Scientist: The target is a Hedgehog/Intein (Hint) domain-containing protein from Paracoccaceae: MLCEGGQDVCFETPQAAPEWQADVIRKGSNLRETTTDPQTGTTTLHIVDDFGARKDADHVLITDSVARECWVIHPDDPLSARGRTHWCDILQRVNWCLRTETYSHMWADAANFHLSARIEAYEGDRLVFEKDFTETIPRDMI

The starting design is a 65-residue minibinder: GFDEDLSDETAADIAILILKGLFPEAAAVFNPYVVVRLMRKLGFPESVIERFKERYKDEFERYRR

Structure prediction before any mutation:
């Protein structure tokens, strides 16, 4: 995220709000909703983090990020916790647009946490990269 | 797959955005060594990775002790 020498992708700076050096195109927002099924006790948490769209005042670079998450747990089974996320990240310049779509599914079993993800990258409308990605992390490392 | 016609800058941007979508906490700090590890894990061609290293050589020097 700290972009000490790079200008191609600019993440958060450690000491300043993102809009300190950027024009705001779309203001960010946050939605968080929790529901519980009264018959089963299943709890679902929905999150939408819209980080907004900003244009770098000095470099004509637009960044735009939205994350959507859904987490589900059954109260009687801690290992039932599952998450699904979708990140849409856009980097845009004059006549050039790069967009990534990352879809993640996270779950646990007795020994491990698991991540399964689908990754797509588009240059304009053209799909230029795709990958299914998996990762397993032992639970005793938490 | 990876499209062979992508420029080195576009390929590097893809890797950085993918890091943000998969590991948002790690993406908060641009560390070129972490980006290379992700590129390798995702199967980026070594030629793309070597061009990324050349392009961000100053950043690699900053993170090397």
């Amino acid at each position: 995220m700290l972009c000490e020498g790079g200008q191609d992708v600019c993440f958060e700076t450690p000491q300043a709000a993102p809009e300190w050096q950027a024009d705001v195109i779309r203001k960010g927002s946050n939605l968080r909703e929790t529901t519980t099924d009264p018959q089963t006790g299943t709890t679902t948490l929905h999150i939408v983090d819209d980080f907004g769209a900003r244009k770098d005042a000095d470099h004509v670079l637009i960044t735009d990020s939205v994350a959507r998450e859904c987490w589900v747990i059954h109260p009687d089974d801690p290992l039932s916790a599952r998450g699904r996320t979708h990140w849409c990240d856009i980097l845009q310049r004059v006549n050039w647009c790069l967009r990534t779509e990352t879809y993640s599914h996270m779950w646990a079993d007795a020994a491990n946490f698991h991540l399964s993800a689908r990754i797509e990258a588009y240059e304009g409308d053209r799909l230029v990269f795709e990958k299914d990605f998996t990762e397993t992390i032992p639970r005793d490392m938490i | 797959g990876f499209d062979e016609d992508l420029s080195d800058e576009t390929a590097a941007d893809i890797a950085i955005l993918i890091l943000k979508g998969l590991f948002p906490e790690a993406a908060a700090v641009f560390n070129p060594y972490v980006v290379v590890r992700l590129m390798r894990k995702l199967g980026f061609p070594e030629s793309v990775i070597e061009r990324f290293k050349e392009r961000y050589k100053d950043e690699f020097e900053r993170y090397r002790r």

How does it sit?

Colleague: Every structure and binding effect here is a model's prediction, not an experimental finding. The binder's first helix lies across the target's strands, with Ile14, Leu17, Ile18 and Leu22 against a largely hydrophobic surface. Binder Asp13 and Lys20 form salt bridges with target Arg93 and Asp89, while binder Phe2 and Phe44 meet target Phe129.

Scientist: The first step is p.Ile14Leu with p.Phe44Ile. Ile14 touches target Leu98 and Ala121, and loop residue Phe44 touches target Phe129. Does the binder hold on differently?

Colleague: Yes, its predicted hold is far weaker, with no reliable pose. Losing an aromatic partner for Phe129 may matter, but the edits can't be separated. The starting design remains the parent, the best so far.

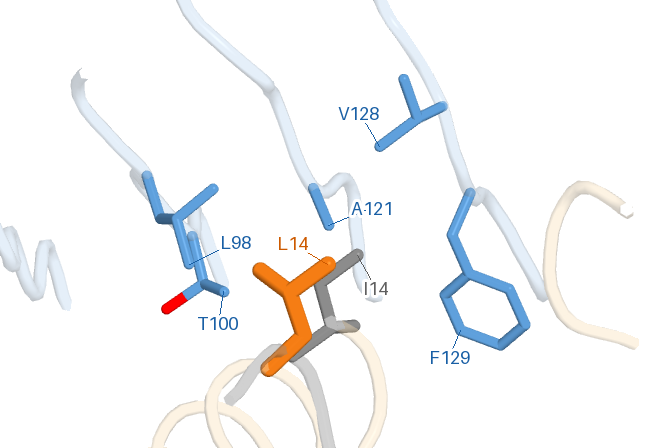
p.Ile14Leu near target Leu98 and Ala121, with the old side chain gray, the new one orange and target residues blue. In every panel, a dashed line is a polar contact in that particular model; the text goes by what most predictions agree on, which may be fewer bonds.

Scientist: Next come p.Asp8Glu, p.Asp13Ala, p.Leu17Gln and p.Leu22Asn, all in helix 1. Asp8 has no steady partner; the others reach target Arg93, Leu98 and Ile119, respectively. An upgrade?

Colleague: No, a large predicted downgrade, without a dependable pose. Polar amides probably suit those hydrophobic sites poorly, and alanine cannot form a salt bridge.

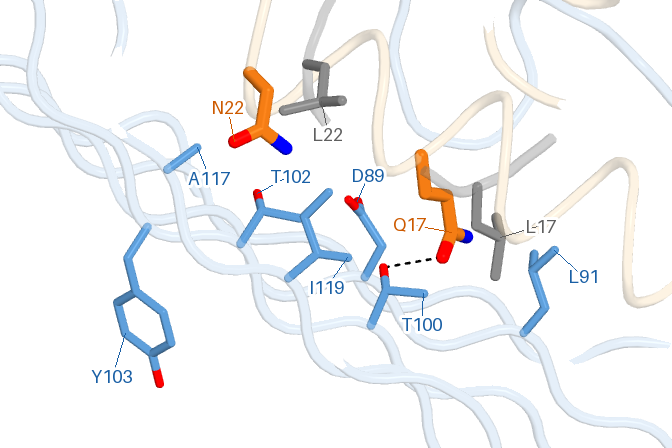
p.Leu22Asn and p.Leu17Gln near target Leu91, Thr100 and Ile119.

Scientist: In and just after helix 2, Ala28 has no steady contact and Phe30 grazes target Phe11. What do p.Ala28Arg and p.Phe30Leu do to the complex?

Colleague: They greatly weaken it in the model, leaving the pose uncertain. Such sparse contacts don't explain that.

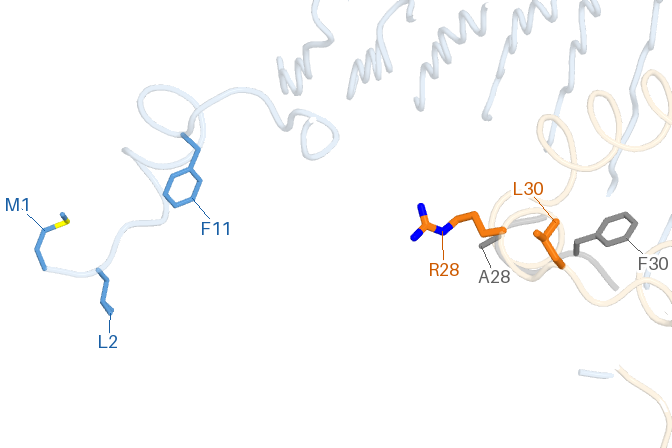
p.Ala28Arg and p.Phe30Leu near target Met1, Leu2 and Phe11.

Scientist: Assume p.Asp13Ala and p.Phe44Val, replacing the partners of target Arg93 and Phe129. Is binding predicted to drop?

Colleague: Yes, and no trustworthy pose emerges. Losing the charge, the ring or both could be responsible.

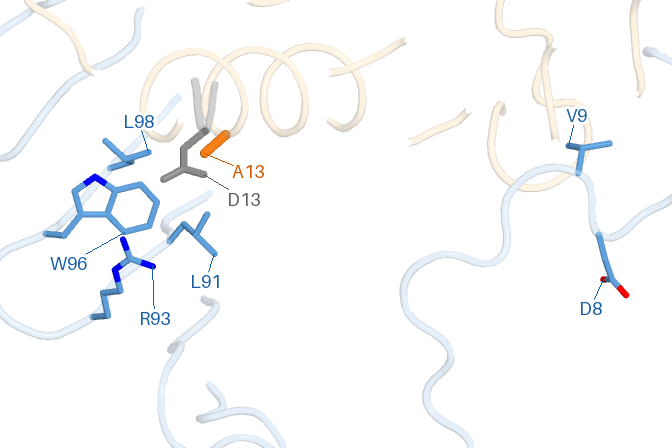
p.Asp13Ala near target Leu91, Arg93 and Trp96.

Scientist: Now p.Leu6Val, p.Asp13Glu, p.Ile14Leu and p.Leu17Met. Loop residue Leu6 touches target Val128; the helix residues share target Leu91 and Leu98. Should I expect a boost?

Colleague: Yes, a boost is predicted, and this becomes the parent. Val6 and Leu14 keep their partners. Glu13 trades the salt bridge for packing on target Trp96 and Leu98, and Met17 adds target Ile90 and Arg99. The pose shifts, letting binder Asp5 and Glu9 pair with target Arg126 and Arg93. Longer, flexible side chains may fit the strands better, though no single edit earns the credit.

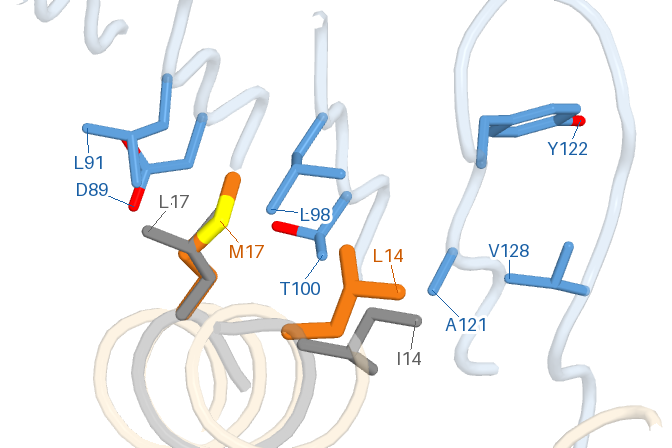
p.Leu17Met and p.Ile14Leu near target Leu91, Leu98 and Ala121.

Scientist: Are p.Asp5Ser and p.Met17Leu a gain or a loss? Asp5 pairs with target Arg126, and Met17 spans neighboring target strands.

Colleague: A predicted loss. Ser5 offers only a hydrogen bond, and in a shifted pose Leu17 misses target Ile90, Leu98 and Arg99. Both the charge and methionine's reach may be useful.

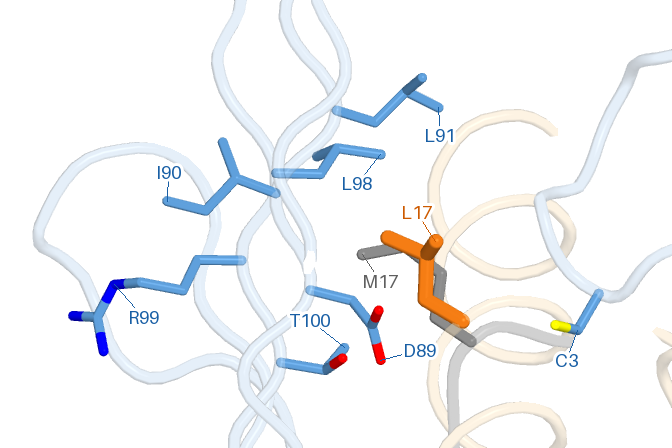
p.Met17Leu near target Ile90, Leu98 and Arg99.

Scientist: In helix 1, Ile18 contacts target Thr100, Ile119 and Phe129, while Lys20 now just brushes target Trp87 and Asp89. Do p.Ile18Phe and p.Lys20Gln change the hold?

Colleague: Yes, the modelled hold weakens sharply. Phe18 adds target Glu120 and Ala121, and Gln20 rests on Trp87, but binder Asp5 loses its salt bridge. The ring may be too bulky; extra contacts needn't mean a better fit.

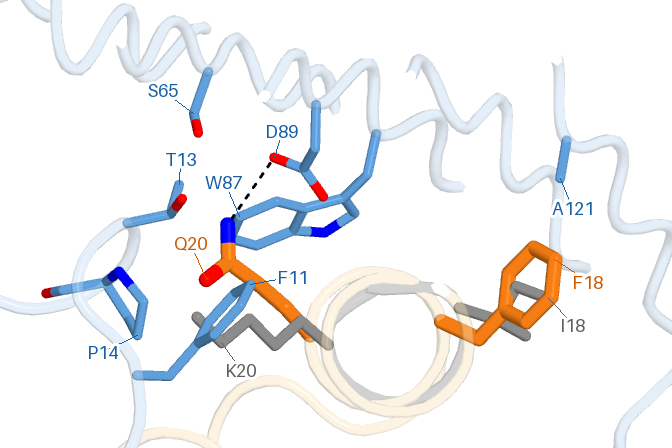
p.Ile18Phe and p.Lys20Gln near target Trp87, Asp89 and Ala121.

Scientist: Ile16 in helix 1 and Val36 in helix 3 have no steady target contacts. Is p.Ile16Leu with p.Val36Glu an upgrade?

Colleague: Yes, a predicted upgrade, and both carry forward. Neither new residue engages the target, although binder Val29 gains target Ile142. Leucine and glutamate favor helices more than beta-branched residues do, so the benefit may be indirect.

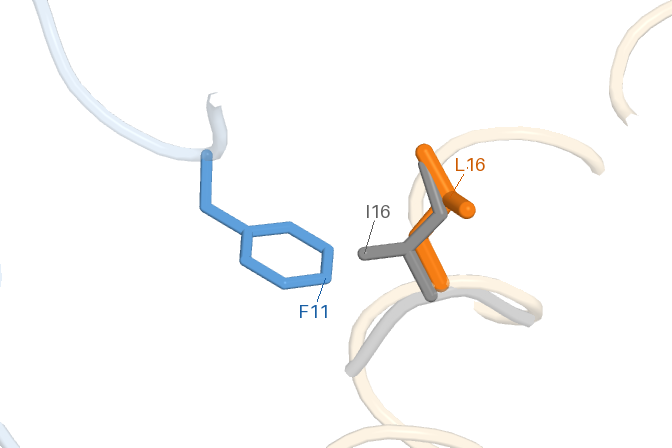
p.Ile16Leu near target Phe11.

Scientist: Take p.Gly1Tyr, p.Asp5Glu, p.Ala27Asn and p.Arg55Lys. Gly1 skims target Val128 and Phe129, Asp5 pairs with target Arg126, Ala27 has no partner, and Arg55 in helix 4 hydrogen-bonds to target Cys10's backbone. What happens to the complex?

Colleague: It is predicted to weaken greatly. Glu5 keeps the salt bridge, while Tyr1 and Asn27 add little. Lys55 drops the hydrogen bond and binder Val29 leaves Ile142, which may contribute.

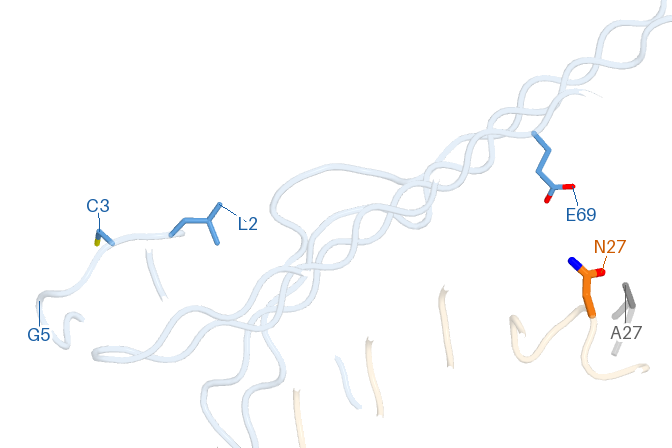
p.Ala27Asn near target Cys3, Gly5 and Glu69.

Scientist: Assume p.Ala26Asn, at a helix 2 position without steady contacts, and p.Phe44Ile, beside target Phe129. Does predicted binding drop?

Colleague: Yes, it drops. Asn26 only grazes target Glu69, and Ile44 loses Phe129. The flat ring may fit there better, though asparagine could also unsettle the helix.

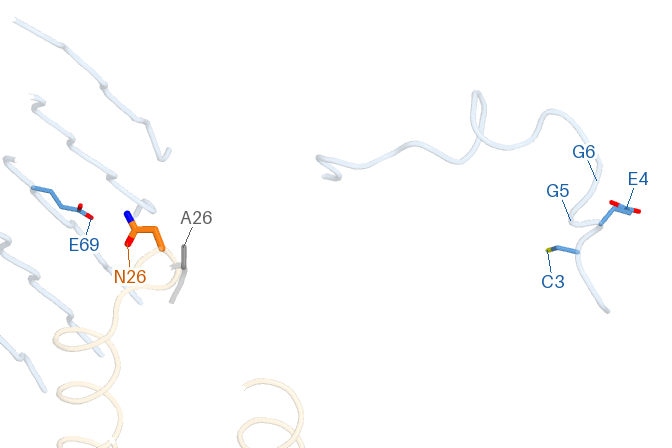
p.Ala26Asn near target Gly5, Gly6 and Glu69.

Scientist: Should I expect a boost from p.Ala12Leu and p.Ala27Val? These alanines, in helices 1 and 2, lack steady target partners.

Colleague: Yes, the model favors them, making this the parent. Leu12 stays off the target and Val27 brushes target Asp8. The pose shifts, moving binder Thr10 from target Trp96 and Glu123 onto Leu98. The contacts don't clearly explain the gain.

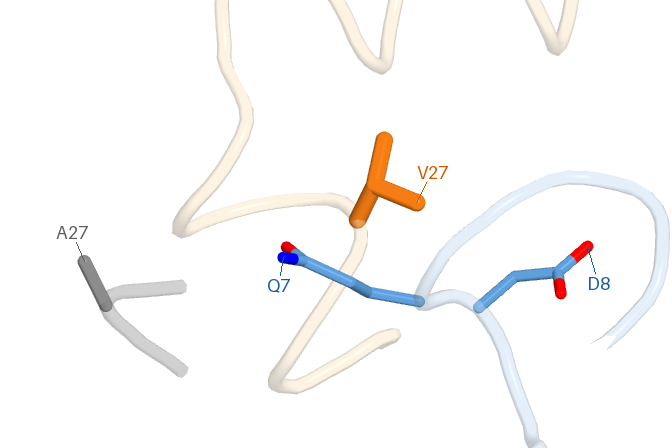
p.Ala27Val near target Gln7 and Asp8, with the old binder laid onto the new pose.

Scientist: Leu42, in helix 3, rests on target Phe133, and Phe44 on target Phe129. Gain or loss for p.Leu42Met with p.Phe44Arg?

Colleague: A large predicted loss, with no convincing pose. A charge beside this hydrophobic patch is a plausible cause, but it isn't tested alone.

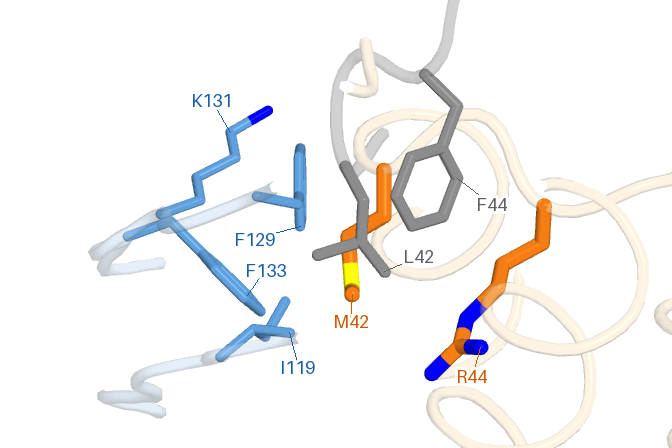
p.Leu42Met and p.Phe44Arg near target Phe129 and Phe133.

Scientist: Phe2, Phe23 and Pro24 lie against target Phe129, Leu115 and Trp87, respectively, and Ala28 grazes target Asp8. Do p.Phe2His, p.Phe23Ile, p.Pro24Arg and p.Ala28Val alter the hold?

Colleague: Yes, the computed hold is far weaker and the pose unreliable. Changing several nonpolar contacts together, including the proline at helix 2's start, may disturb both packing and shape.

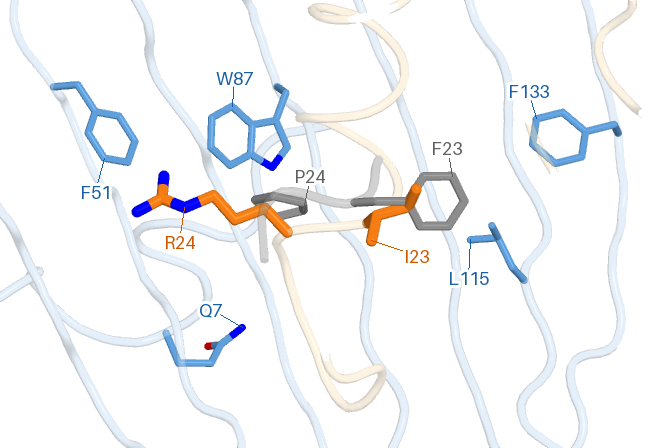
p.Pro24Arg and p.Phe23Ile near target Trp87, Leu115 and Phe133.

Scientist: Is p.Val27Ser with p.Leu42Val an upgrade? Val27 brushes target Asp8, and Leu42 touches target Phe133.

Colleague: More of a predicted sidegrade, so the parent stays. Ser27 loses the faint contact. Val42 keeps Phe133 and adds a backbone hydrogen bond to target Lys131, suggesting that a smaller hydrophobic residue can serve.

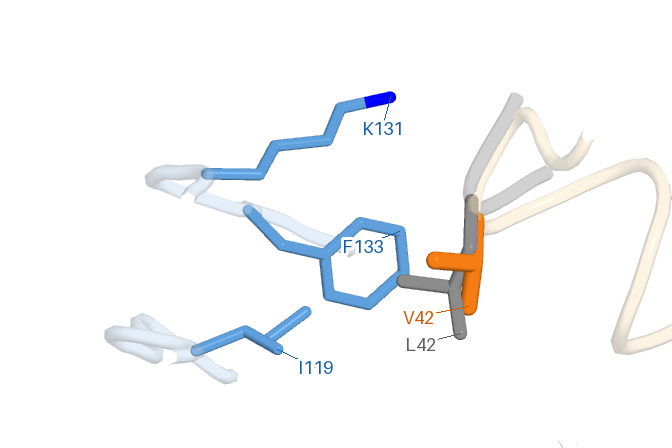
p.Leu42Val near target Lys131 and Phe133.

Scientist: What do p.Gly1Tyr and p.Thr10Lys do? Gly1 skims target Val128 and Phe129, and Thr10 in helix 1 sits on target Leu98.

Colleague: They greatly weaken the modelled complex, although Lys10 adds target Trp96 and a salt bridge to target Glu123. Tyr1 still only skims. The contacts don't explain it, but both tyrosine-bearing variants fare badly.

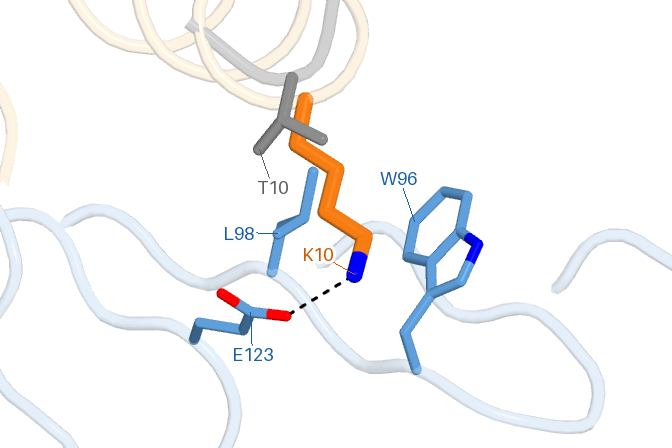
p.Thr10Lys near target Trp96, Leu98 and Glu123.

Scientist: Assume p.Val6Ile, p.Gly21Arg, p.Phe23Arg and p.Phe44Ile. Val6, Phe23 and Phe44 touch target Val128, Leu115 and Phe129, and Gly21 in helix 1 grazes target Trp87 and Thr102. Is a drop predicted?

Colleague: Yes. Ile6 and, this time, Ile44 keep their partners, but Arg23 leaves Leu115. Arg21 pairs with target Asp89 while binder Lys20 loses its packing there and on Trp87, so the new bridge may simply displace existing contacts.

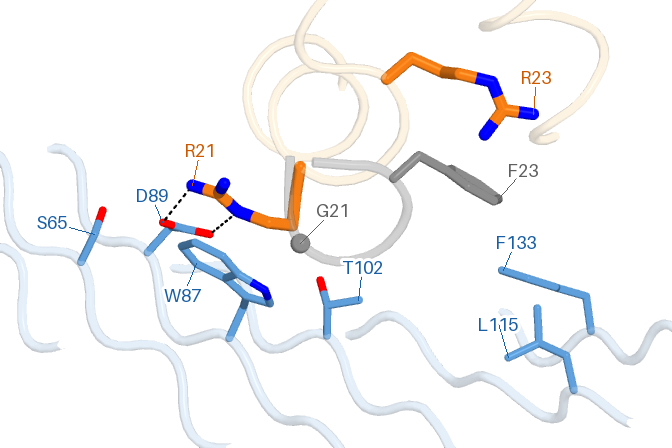
p.Gly21Arg and p.Phe23Arg near target Trp87, Asp89 and Leu115.

Scientist: Loop residue Asp3 makes a backbone hydrogen bond with target Val128, and Leu14 contacts target Leu98 and Ala121. Should p.Asp3Trp and p.Leu14Glu boost binding?

Colleague: No, expect a steep decline, with no credible pose. Burying glutamate against nonpolar residues is probably costly, and tryptophan might disturb the backbone pairing.

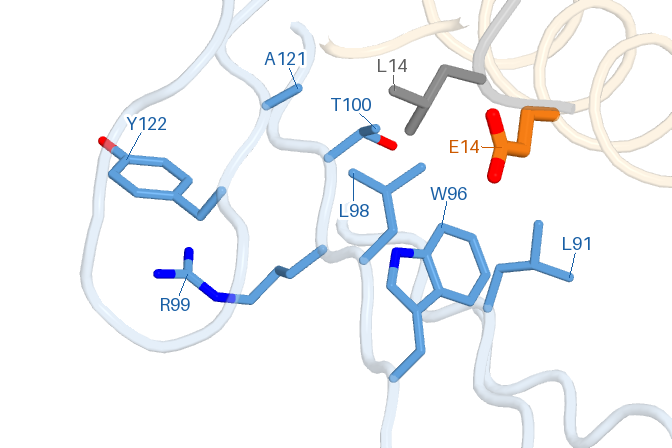
p.Leu14Glu near target Leu98, Thr100 and Ala121.

Scientist: Gly21 lies close to target Trp87 and Thr102, and loop residue Tyr63 has no steady contact. Gain or loss for p.Gly21Tyr with p.Tyr63Glu?

Colleague: A large predicted loss. Glu63 stays off the target. Tyr21 packs on Trp87 and Thr102 and hydrogen-bonds to target Thr85, but binder Lys20 and Leu22 lose contacts. Like arginine, it may crowd its neighbors.

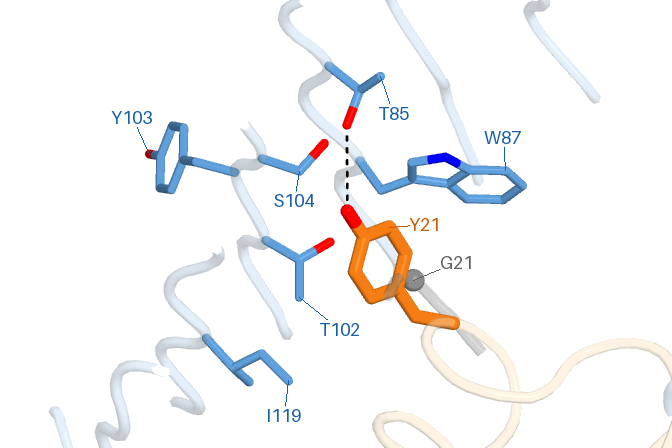
p.Gly21Tyr near target Thr85, Trp87 and Thr102.

Scientist: Which design is best overall?

Colleague: The one from step 11, predicted to bind far better than the start. It carries p.Leu6Val, p.Ala12Leu, p.Asp13Glu, p.Ile14Leu, p.Ile16Leu, p.Leu17Met, p.Ala27Val and p.Val36Glu.

Its sequence is: GFDEDVSDETALELALMILKGLFPEAVAVFNPYVVERLMRKLGFPESVIERFKERYKDEFERYRR

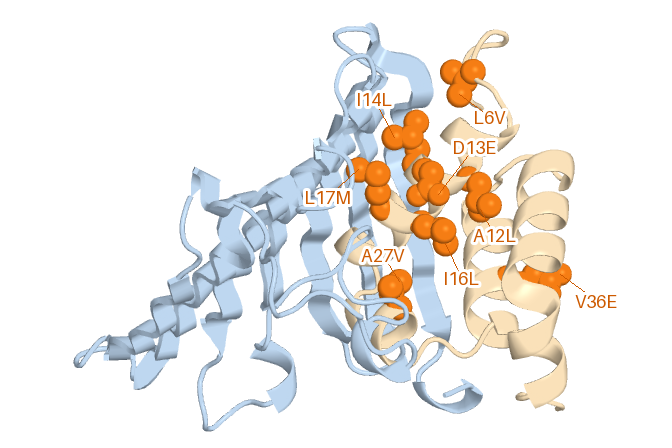
The whole final complex, with the target pale blue, the binder pale orange and side chains that differ from the start as orange spheres.

Scientist: What does this target want from a binder?

Colleague: The predictions favor a hydrophobic helix face across its strands: binder Leu14, Met17, Ile18 and Leu22 over target Leu98, Thr100, Ile119 and Ala121. Around that, they favor phenylalanines at binder positions 2, 23 and 44, Pro24 against target Trp87, and leucine or valine at 42 against target Phe133. Polar contacts sit at the edges, where binder Lys20 and Lys41 pair with target Asp89 and Glu135, and binder Asp3 bonds to target Val128's backbone.

They disfavor polar residues in the hydrophobic face, bulk at binder positions 1, 18 and 21, and replacing Phe44. Since the edits all come in groups, these position-by-position preferences remain inferences.